Engineer: The target is a JAB domain-containing protein, and the site mixes greasy side chains with amides and loop backbone. How does a small helical binder cover the hydrophobic parts while satisfying the polar groups beside them?

The target sequence is: MNHELAWVWKWDKLEVELNVSSTVADFFNEYRQKKGEHERGGQLFVDVNSEDGLWLSEATSPHKDDFAGPTWLHLDPKRCKKEILTANQQGLILVGYWHTHPESIPSLSPQDISSFRKFSLKNVEYLSCPLAVIVGNGQNADSIRAWSLQSNDFILGSIIKNNFNK

The starting 74-residue minibinder is: SLREQLEKALEIYSRLIEEYKKRGISNKAKARIILNNFKQLLEDADDSDDDDEDFKKIINALKTQIKKLKKLLS

Predicted complex (target, then binder):
Amino acid sequence: MNHELAWVWKWDKLEVELNVSSTVADFFNEYRQKKGEHERGGQLFVDVNSEDGLWLSEATSPHKDDFAGPTWLHLDPKRCKKEILTANQQGLILVGYWHTHPESIPSLSPQDISSFRKFSLKNVEYLSCPLAVIVGNGQNADSIRAWSLQSNDFILGSIIKNNFNK
Amino acid sequence: SLREQLEKALEIYSRLIEEYKKRGISNKAKARIILNNFKQLLEDADDSDDDDEDFKKIINALKTQIKKLKKLLS
């Protein structure tokens, strides 16, 4: 499938670039959290069949069996497992998780740090660098921020090649 | 079924690994993502394994692909 580029997240020290498809960017826009609303989120998948780089090509919707409050979210394990297996049949691989914050430019809270650390398996050597995306309640790509978890460090990605909201 | 899902995933990603062997790894981040996916699939297969010969074949194939990809990334 051909992807249209919204922007690129780059982690210079990791030599990693992740192309964000316009489909996923539009998806994030749909779910931005207003003040007073519950946090929502889901899983993030990359397309490994694409020959022109690494593409974040799918994000899964909030699910009725998730539990959430204004500042916390617990994804339902059964839907997560089903989504991973279904995605793998389509050449899509889980790379991380997204959730929303009601502020415009999101930052990692201690609770976010704890939650994303629980996604780490046995050690970093056996996991891809898990992607943590927080979708803020802003208008532009800079309101959607991505961290890569590396050896217990959360490394913020920078935005390049931004074509979103021009 | 879980078996069918694992077999399909193994087919897709094994083809990518053979391509890496022929041409080298063009994107290390993608290759590490594939490696971690195989490790997760192996855990899923082990959790369901009751000495079923078909699942043992899938487990062995996953272990083989994990070793191949680790070697290519080393």
């Amino acid at each position: 499938m051909n992807h249209e580029l919204a922007w690129v997240w780059k982690w210079d020290k990791l030599e990693v670039e992740l192309n964000v498809s316009s489909t996923v960017a539009d998806f994030f826009n749909e779910y931005r959290q207003k003040k007073g609303e519950h946090e929502r989120g889901g899983q993030l998948f990359v397309d490994v069949n694409s020959e022109d780089g690494l593409w974040l090509s799918e994000a899964t919707s909030p699910h009725k069996d998730d539990f959430a409050g204004p500042t916390w979210l617990h994804l339902d394990p059964k839907r997560c497992k089903k989504e991973i297996l279904t995605a793998n049949q389509q050449g899509l691989i889980l790379v991380g998780y997204w959730h929303t914050h009601p502020e415009s430019i999101p930052s990692l809270s201690p609770q976010d740090i704890s939650s994303f650390r629980k996604f780490s398996l046995k050690n970093v050597e056996y996991l891809s660098c898990p992607l943590a995306v927080i979708v803020g309640n802003g208008q532009n790509a800079d309101s959607i921020r991505a961290w890569s978890l590396q050896s217990n460090d959360f490394i913020l990605g920078s935005i390049i090649k931004n074509n979103f909201n021009k | 079924s879980l078996r069918e899902q694992l077999e399909k995933a193994l087919e897709i990603y094994s083809r990518l690994i053979e391509e890496y062997k022929k041409r080298g790894i063009s994107n290390k981040a993608k290759a590490r993502i594939i490696l971690n996916n195989f490790k997760q699939l192996l855990e899923d297969a082990d959790d369901s394994d009751d000495d079923d010969e078909d699942f043992k074949k899938i487990i062995n194939a996953l272990k083989t692909q994990i070793k191949k990809l680790k070697k290519l990334l080393s």

Analyst: It approaches with its first two helices. All structures and outcomes here are computed, and none is measured.

Engineer: The first trial changes the binder's Gln40 to Arg. This helix 2 glutamine has no steady contact with the target.

Analyst: The result is far superior by the score and becomes the parent sequence, the running best against which substitutions are judged. Arg40 lies against the target's Ile84 and Tyr126, probably because its longer side chain spans a gap that glutamine cannot.

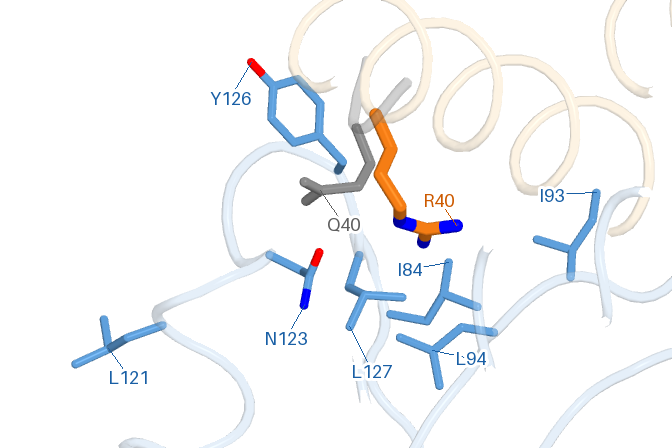
Gln40 to Arg near the target's Ile84 and Tyr126, with the old side chain gray, the new one orange and target residues blue. Only one of the repeated predictions is pictured each time, with dashes for its possible hydrogen bonds; the text goes by what most predictions agree on, which may be fewer bonds.

Engineer: What about Arg40 to Glu, replacing that contact with Ile84 and Tyr126?

Analyst: It is predicted to be highly deleterious, and the binder has no reliable placement. Glutamate is shorter and opposite in charge, and either difference could matter.

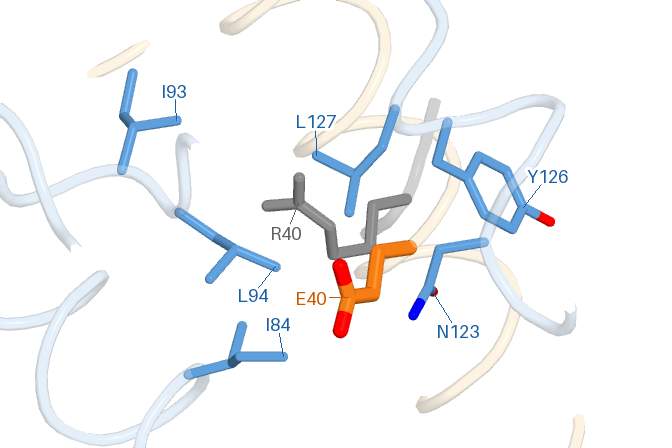
Arg40 to Glu near the target's Ile84, Asn123 and Tyr126.

Engineer: Also on helix 2, Lys30 rests on the target's Val48 and Leu54 and hydrogen-bonds to the backbone of Ser50 and Gly53. What does Lys30 to Met do?

Analyst: That is far inferior by the score, with no dependable binding arrangement. Methionine offers a similar flexible chain but lacks the amino group, which suggests that the backbone hydrogen bonds matter.

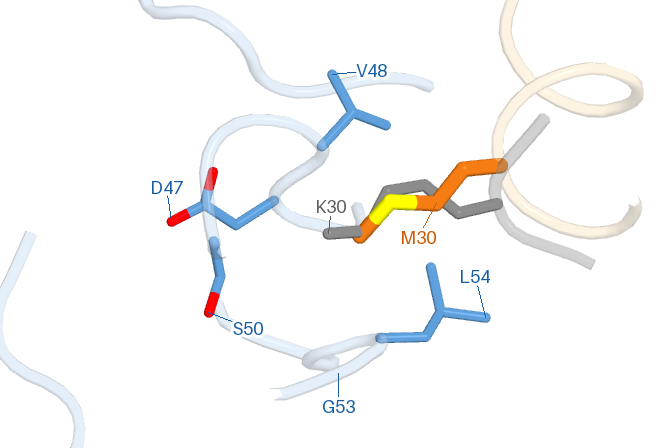
Lys30 to Met beside the target's Val48, Ser50, Gly53 and Leu54.

Engineer: And Lys30 to Asn, facing the same loop?

Analyst: This too is predicted to be very harmful. Asn30 keeps Val48 and the bond to Ser50 but loses Leu54 and Gly53. The position seems to need length as well as a hydrogen-bond donor.

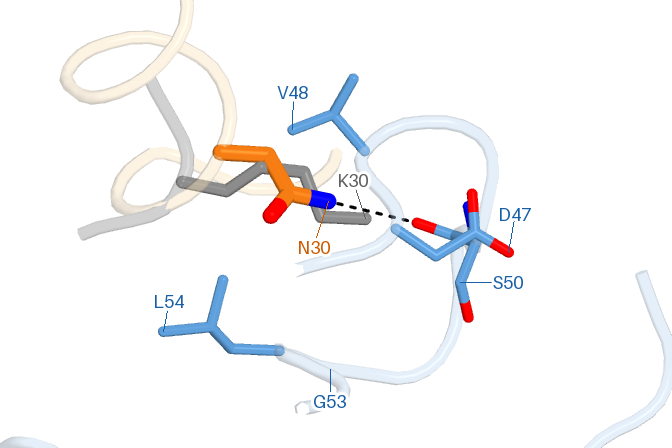
Lys30 to Asn beside the target's Val48, Ser50, Gly53 and Leu54.

Engineer: The binder's Leu41 only grazes the target's Asn88. How does Leu41 to Ile fare?

Analyst: It is predicted to be strongly deleterious. Ile41 still grazes Asn88, while the binder's Tyr13 loses its packing there. The contacts hardly explain so large an effect, though branching near the backbone might disturb how the helices fit together.

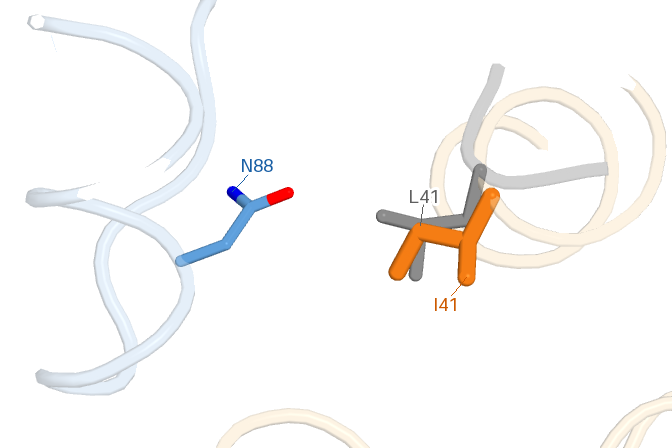
Leu41 to Ile near the target's Asn88.

Engineer: Next come Leu16 to Val and Asn36 to Gln together. Leu16, on helix 1, touches the target's Val48, and Asn36, on helix 2, touches Tyr126.

Analyst: The pair is inferior by the score. Gln36 still meets Tyr126, but Val16 only brushes Val48 and Asn49. Reduced hydrophobic cover is a plausible cause, although neither substitution is tested alone.

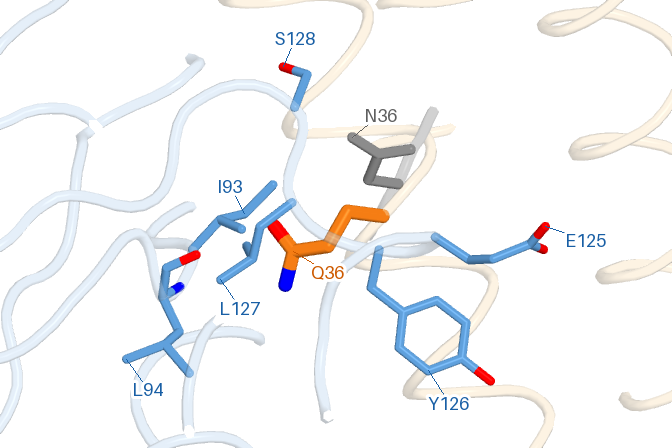
Asn36 to Gln near the target's Glu125 and Tyr126.

Engineer: What of Glu43 to Lys with Asp44 to Trp? Late in helix 2, Glu43 rests against the target's Tyr126, and Asp44 scarcely reaches Leu85.

Analyst: Together they are predicted to be beneficial, and both enter the parent sequence. Lys43 keeps Tyr126, Trp44 spreads over Lys81, Ile84 and Leu85, and the binder's Ile34 gains contact with Ile93. A broad ring should suit that largely aliphatic surface, but removing two negative charges may also contribute.

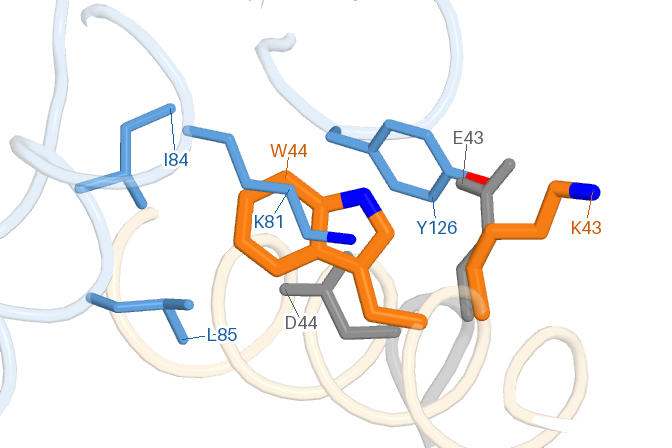
Asp44 to Trp and Glu43 to Lys with the target's Lys81, Ile84, Leu85 and Tyr126.

Engineer: Consider Leu2 to Lys with Asn37 to Thr. Leu2, on helix 1, touches the target's Leu85, while Asn37, on helix 2, hydrogen-bonds to Asn88 and sits against Ile93.

Analyst: The score ranks this as far inferior. Lys2 has no stable contact, and Thr37 keeps Ile93 without the hydrogen bond. Helix 1 gains contacts at Asn88 and Gln90, but its Gln5 leaves Leu85 and its Tyr13 loses a bond to the Leu92 backbone. Ile34 also loses Ile93. Either substitution could be responsible.

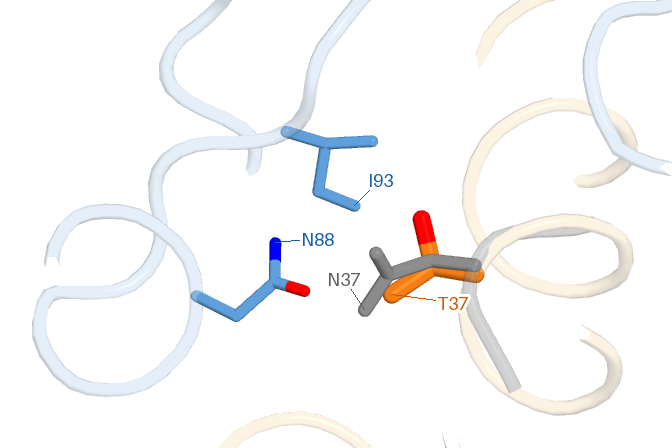
Asn37 to Thr beside the target's Asn88 and Ile93.

Engineer: Suppose Asn37 to Met accompanies Arg40 to Glu. Asn37 has those same partners, and Arg40 now hydrogen-bonds to the target's Asn123 besides touching Ile84 and Tyr126.

Analyst: The combination is predicted to be very harmful. Met37 lies against Asn88 and Ile93 with no hydrogen bond, Glu40 merely skims Asn123 and Val124, and the binder's Lys43 loses Tyr126. Glu40 alone is already costly, so methionine's share is unclear.

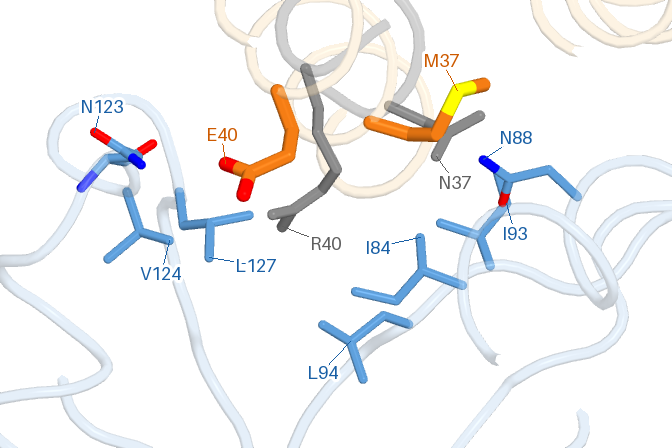
Arg40 to Glu and Asn37 to Met near the target's Ile84, Asn88, Ile93 and Asn123.

Engineer: How about Asn27 to Ser with Lys30 to Phe? Asn27, in a binder loop, lightly touches the target's Gly53 and Leu54, where Lys30 also engages.

Analyst: This pair is predicted to be deleterious. Ser27 makes no lasting contact, Phe30 retains only Val48, and the binder's Ile34 loses Val48 and Ile93. A ring cannot replace lysine's hydrogen bonds, which fits the other variants at 30, though Ser27 may play a part.

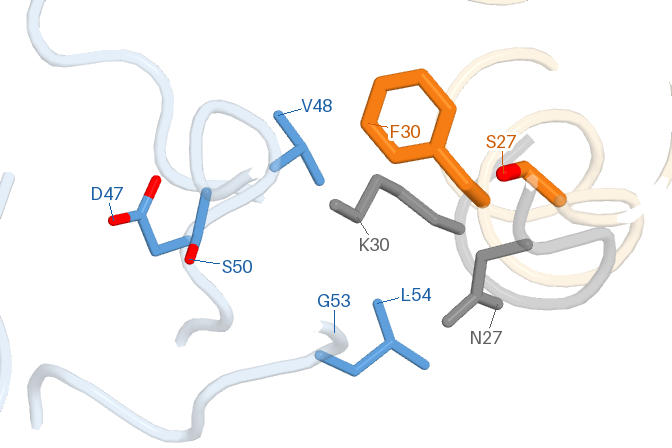
Lys30 to Phe and Asn27 to Ser by the target's Val48, Ser50, Gly53 and Leu54.

Engineer: Take Ile33 to Val with Asn37 to Pro. The binder's Ile33 nestles among the target's Val46, Leu54, Ile93 and Val95, one helical turn from Asn37 and its bond to Asn88.

Analyst: By the score, that is far inferior. Both new residues touch only Ile93, and the binder's Lys30 loses its bond to Gly53. Valine probably underfills the hydrophobic patch, and proline may distort the helix besides giving up the Asn88 bond. Their effects cannot be separated.

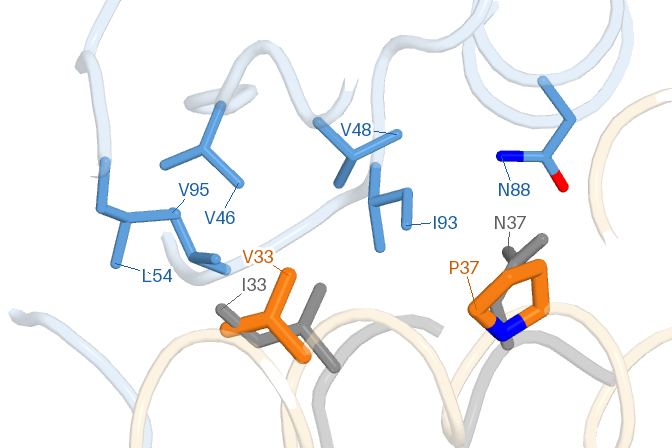
Ile33 to Val and Asn37 to Pro with the target's Val46, Leu54, Asn88, Ile93 and Val95.

Engineer: Lys39, on helix 2, leans on the target's Tyr126. What happens with Lys39 to Arg?

Analyst: It is predicted to be neutral, so the parent sequence stands. Arg39 leans on the same ring, and either long, positive side chain appears adequate.

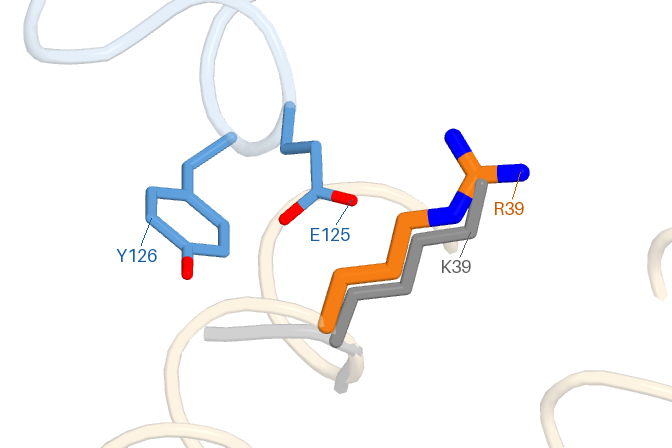
Lys39 to Arg near the target's Glu125 and Tyr126.

Engineer: The binder's Lys43 also touches Tyr126. What about Lys43 to Met?

Analyst: That is predicted to be harmless, but brings no gain and is not kept. Met43 preserves the contact, suggesting that this position does not need a positive charge.

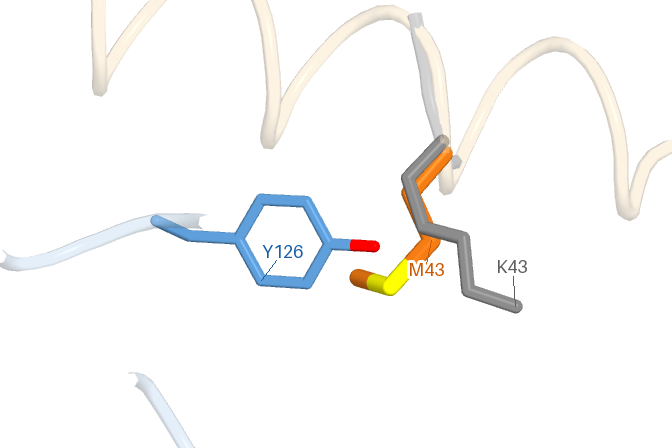
Lys43 to Met beside the target's Tyr126.

Engineer: Now Tyr13 to Phe with Asn36 to Gly. Tyr13, on helix 1, contacts the target's Val48, Asn88, Gly91 and Ile93 and hydrogen-bonds to the backbone of Asn88 and Leu92. Asn36 touches Tyr126.

Analyst: The design is superior by the score, and both substitutions join the parent sequence. Phe13 keeps the packing without the hydrogen bonds, while Gly36 just brushes Glu125 and Tyr126. The lost contacts do not explain the gain. Perhaps burying less polar surface helps, but neither substitution can take the credit alone.

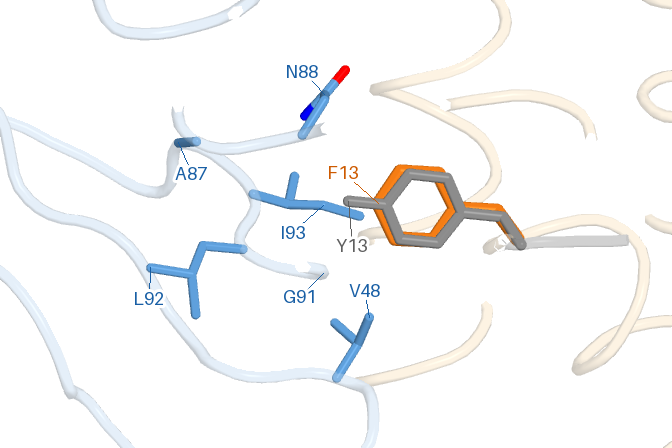
Tyr13 to Phe among the target's Val48, Asn88, Gly91, Leu92 and Ile93.

Engineer: On helix 1, what do Leu16 to Met and Tyr20 to Phe do? Leu16 touches the target's Val48, and Tyr20 has no steady partner.

Analyst: They come out about level by the score and are not adopted. Met16 shifts to Asn49, and Phe20 stays clear of the target. Position 16 seems to tolerate another long hydrophobic side chain.

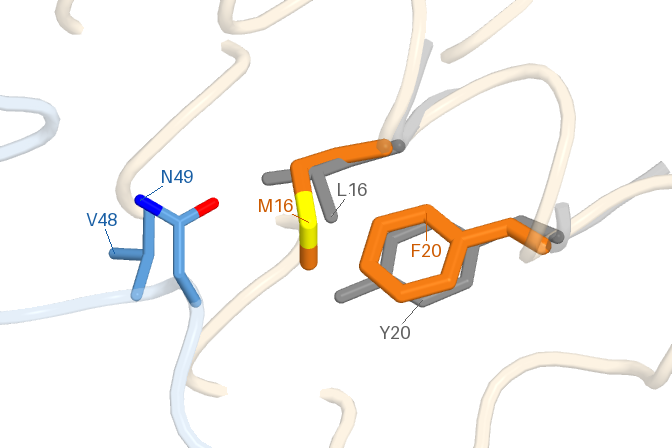
Leu16 to Met and Tyr20 to Phe, with the target's Val48 and Asn49.

Engineer: And Lys28 to Arg on helix 2, with Phe55 to Met on helix 3? Neither original residue holds a target contact.

Analyst: The prediction is neutral, leaving the parent sequence unchanged. Neither replacement engages the target, which likely explains the indifference.

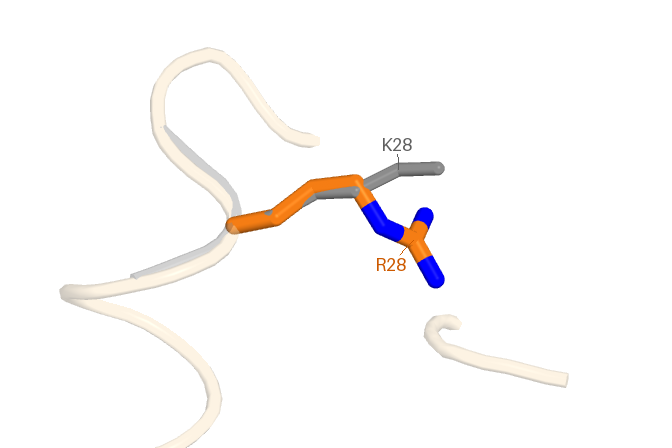
Lys28 to Arg, with no target residue close enough to draw.

Engineer: Next are Gln5 to Glu and Lys70 to Glu. Gln5 touches the target's Leu85 and Gln89, with a backbone hydrogen bond to the latter. Lys70, on helix 3, has no steady contact.

Analyst: These are predicted to be harmless, and are not carried forward. Glu5 keeps the same contacts, presumably because it has glutamine's shape, and Glu70 stays off the interface.

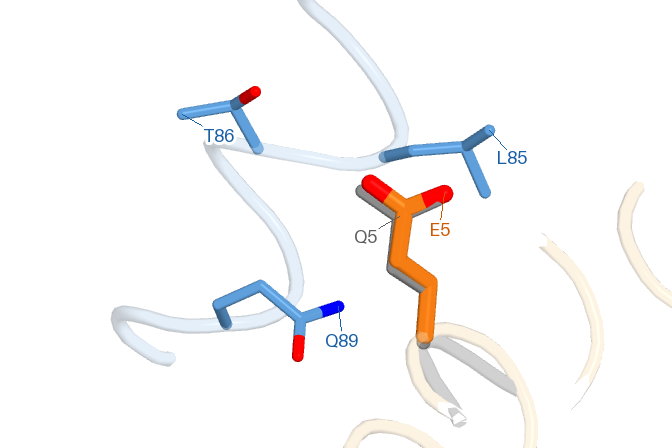
Gln5 to Glu near the target's Leu85, Thr86 and Gln89.

Engineer: What about Ile12 to Val with Arg32 to Asp? The binder's Ile12 rests on the target's Gln89, while Arg32 only skims Ser128.

Analyst: The score is about the same, so the parent sequence stays. Val12 lightly touches Asn88, Gln89 and Gly91, and Asp32 has no lasting partner. Both original contacts look peripheral.

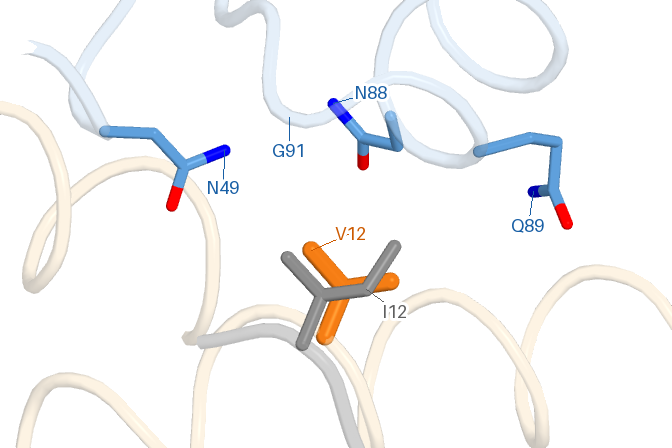
Ile12 to Val near the target's Asn88, Gln89 and Gly91.

Engineer: Suppose Gln5 to Glu, at Leu85 and Gln89 again, is paired with Ala29 to Val. Ala29, on helix 2, has no steady target contact.

Analyst: This is predicted to be neutral and is not retained. Glu5 holds the same partners, and Val29 grazes the target's Val16 and Leu54, apparently too lightly to matter.

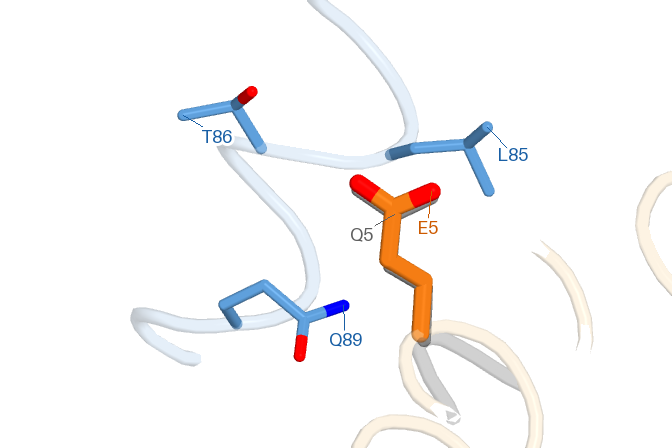
Gln5 to Glu beside the target's Leu85, Thr86 and Gln89.

Engineer: Which design is best overall?

Analyst: The one carrying Tyr13 to Phe, Asn36 to Gly, Gln40 to Arg, Glu43 to Lys and Asp44 to Trp. It is far superior to the start by the score, and its interface is predicted with confidence.

Its sequence is: SLREQLEKALEIFSRLIEEYKKRGISNKAKARIILGNFKRLLKWADDSDDDDEDFKKIINALKTQIKKLKKLLS

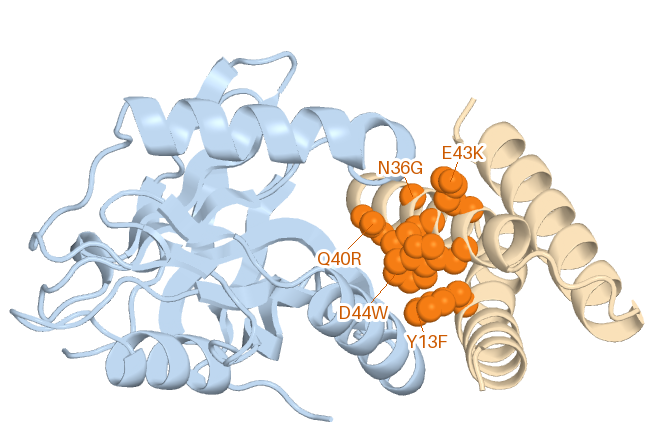
The whole final complex, with the target pale blue, the binder pale orange and side chains that differ from the start as orange spheres.

Engineer: So what does this target want from a binder?

Analyst: The predictions favor hydrophobic side chains at binder positions 13, 33 and 34, covering the target's Val46, Val48, Leu54, Ile93 and Val95. Around them, they favor long, positive hydrogen-bond donors: Lys30 for the backbone of Ser50 and Gly53, and Arg40 for Asn123, lying along Ile84 and Tyr126. With evidence only from paired substitutions, they also favor Asn37 bonding to Asn88 and a broad aromatic at 44 over Lys81, Ile84 and Leu85. Positions 5, 39 and 43 accept similarly sized alternatives.

They disfavor replacing Lys30, placing an acid at 40 and putting isoleucine at 41. Less certainly, they argue against shrinking Leu16 or Ile33, charging position 2 and putting proline in helix 2.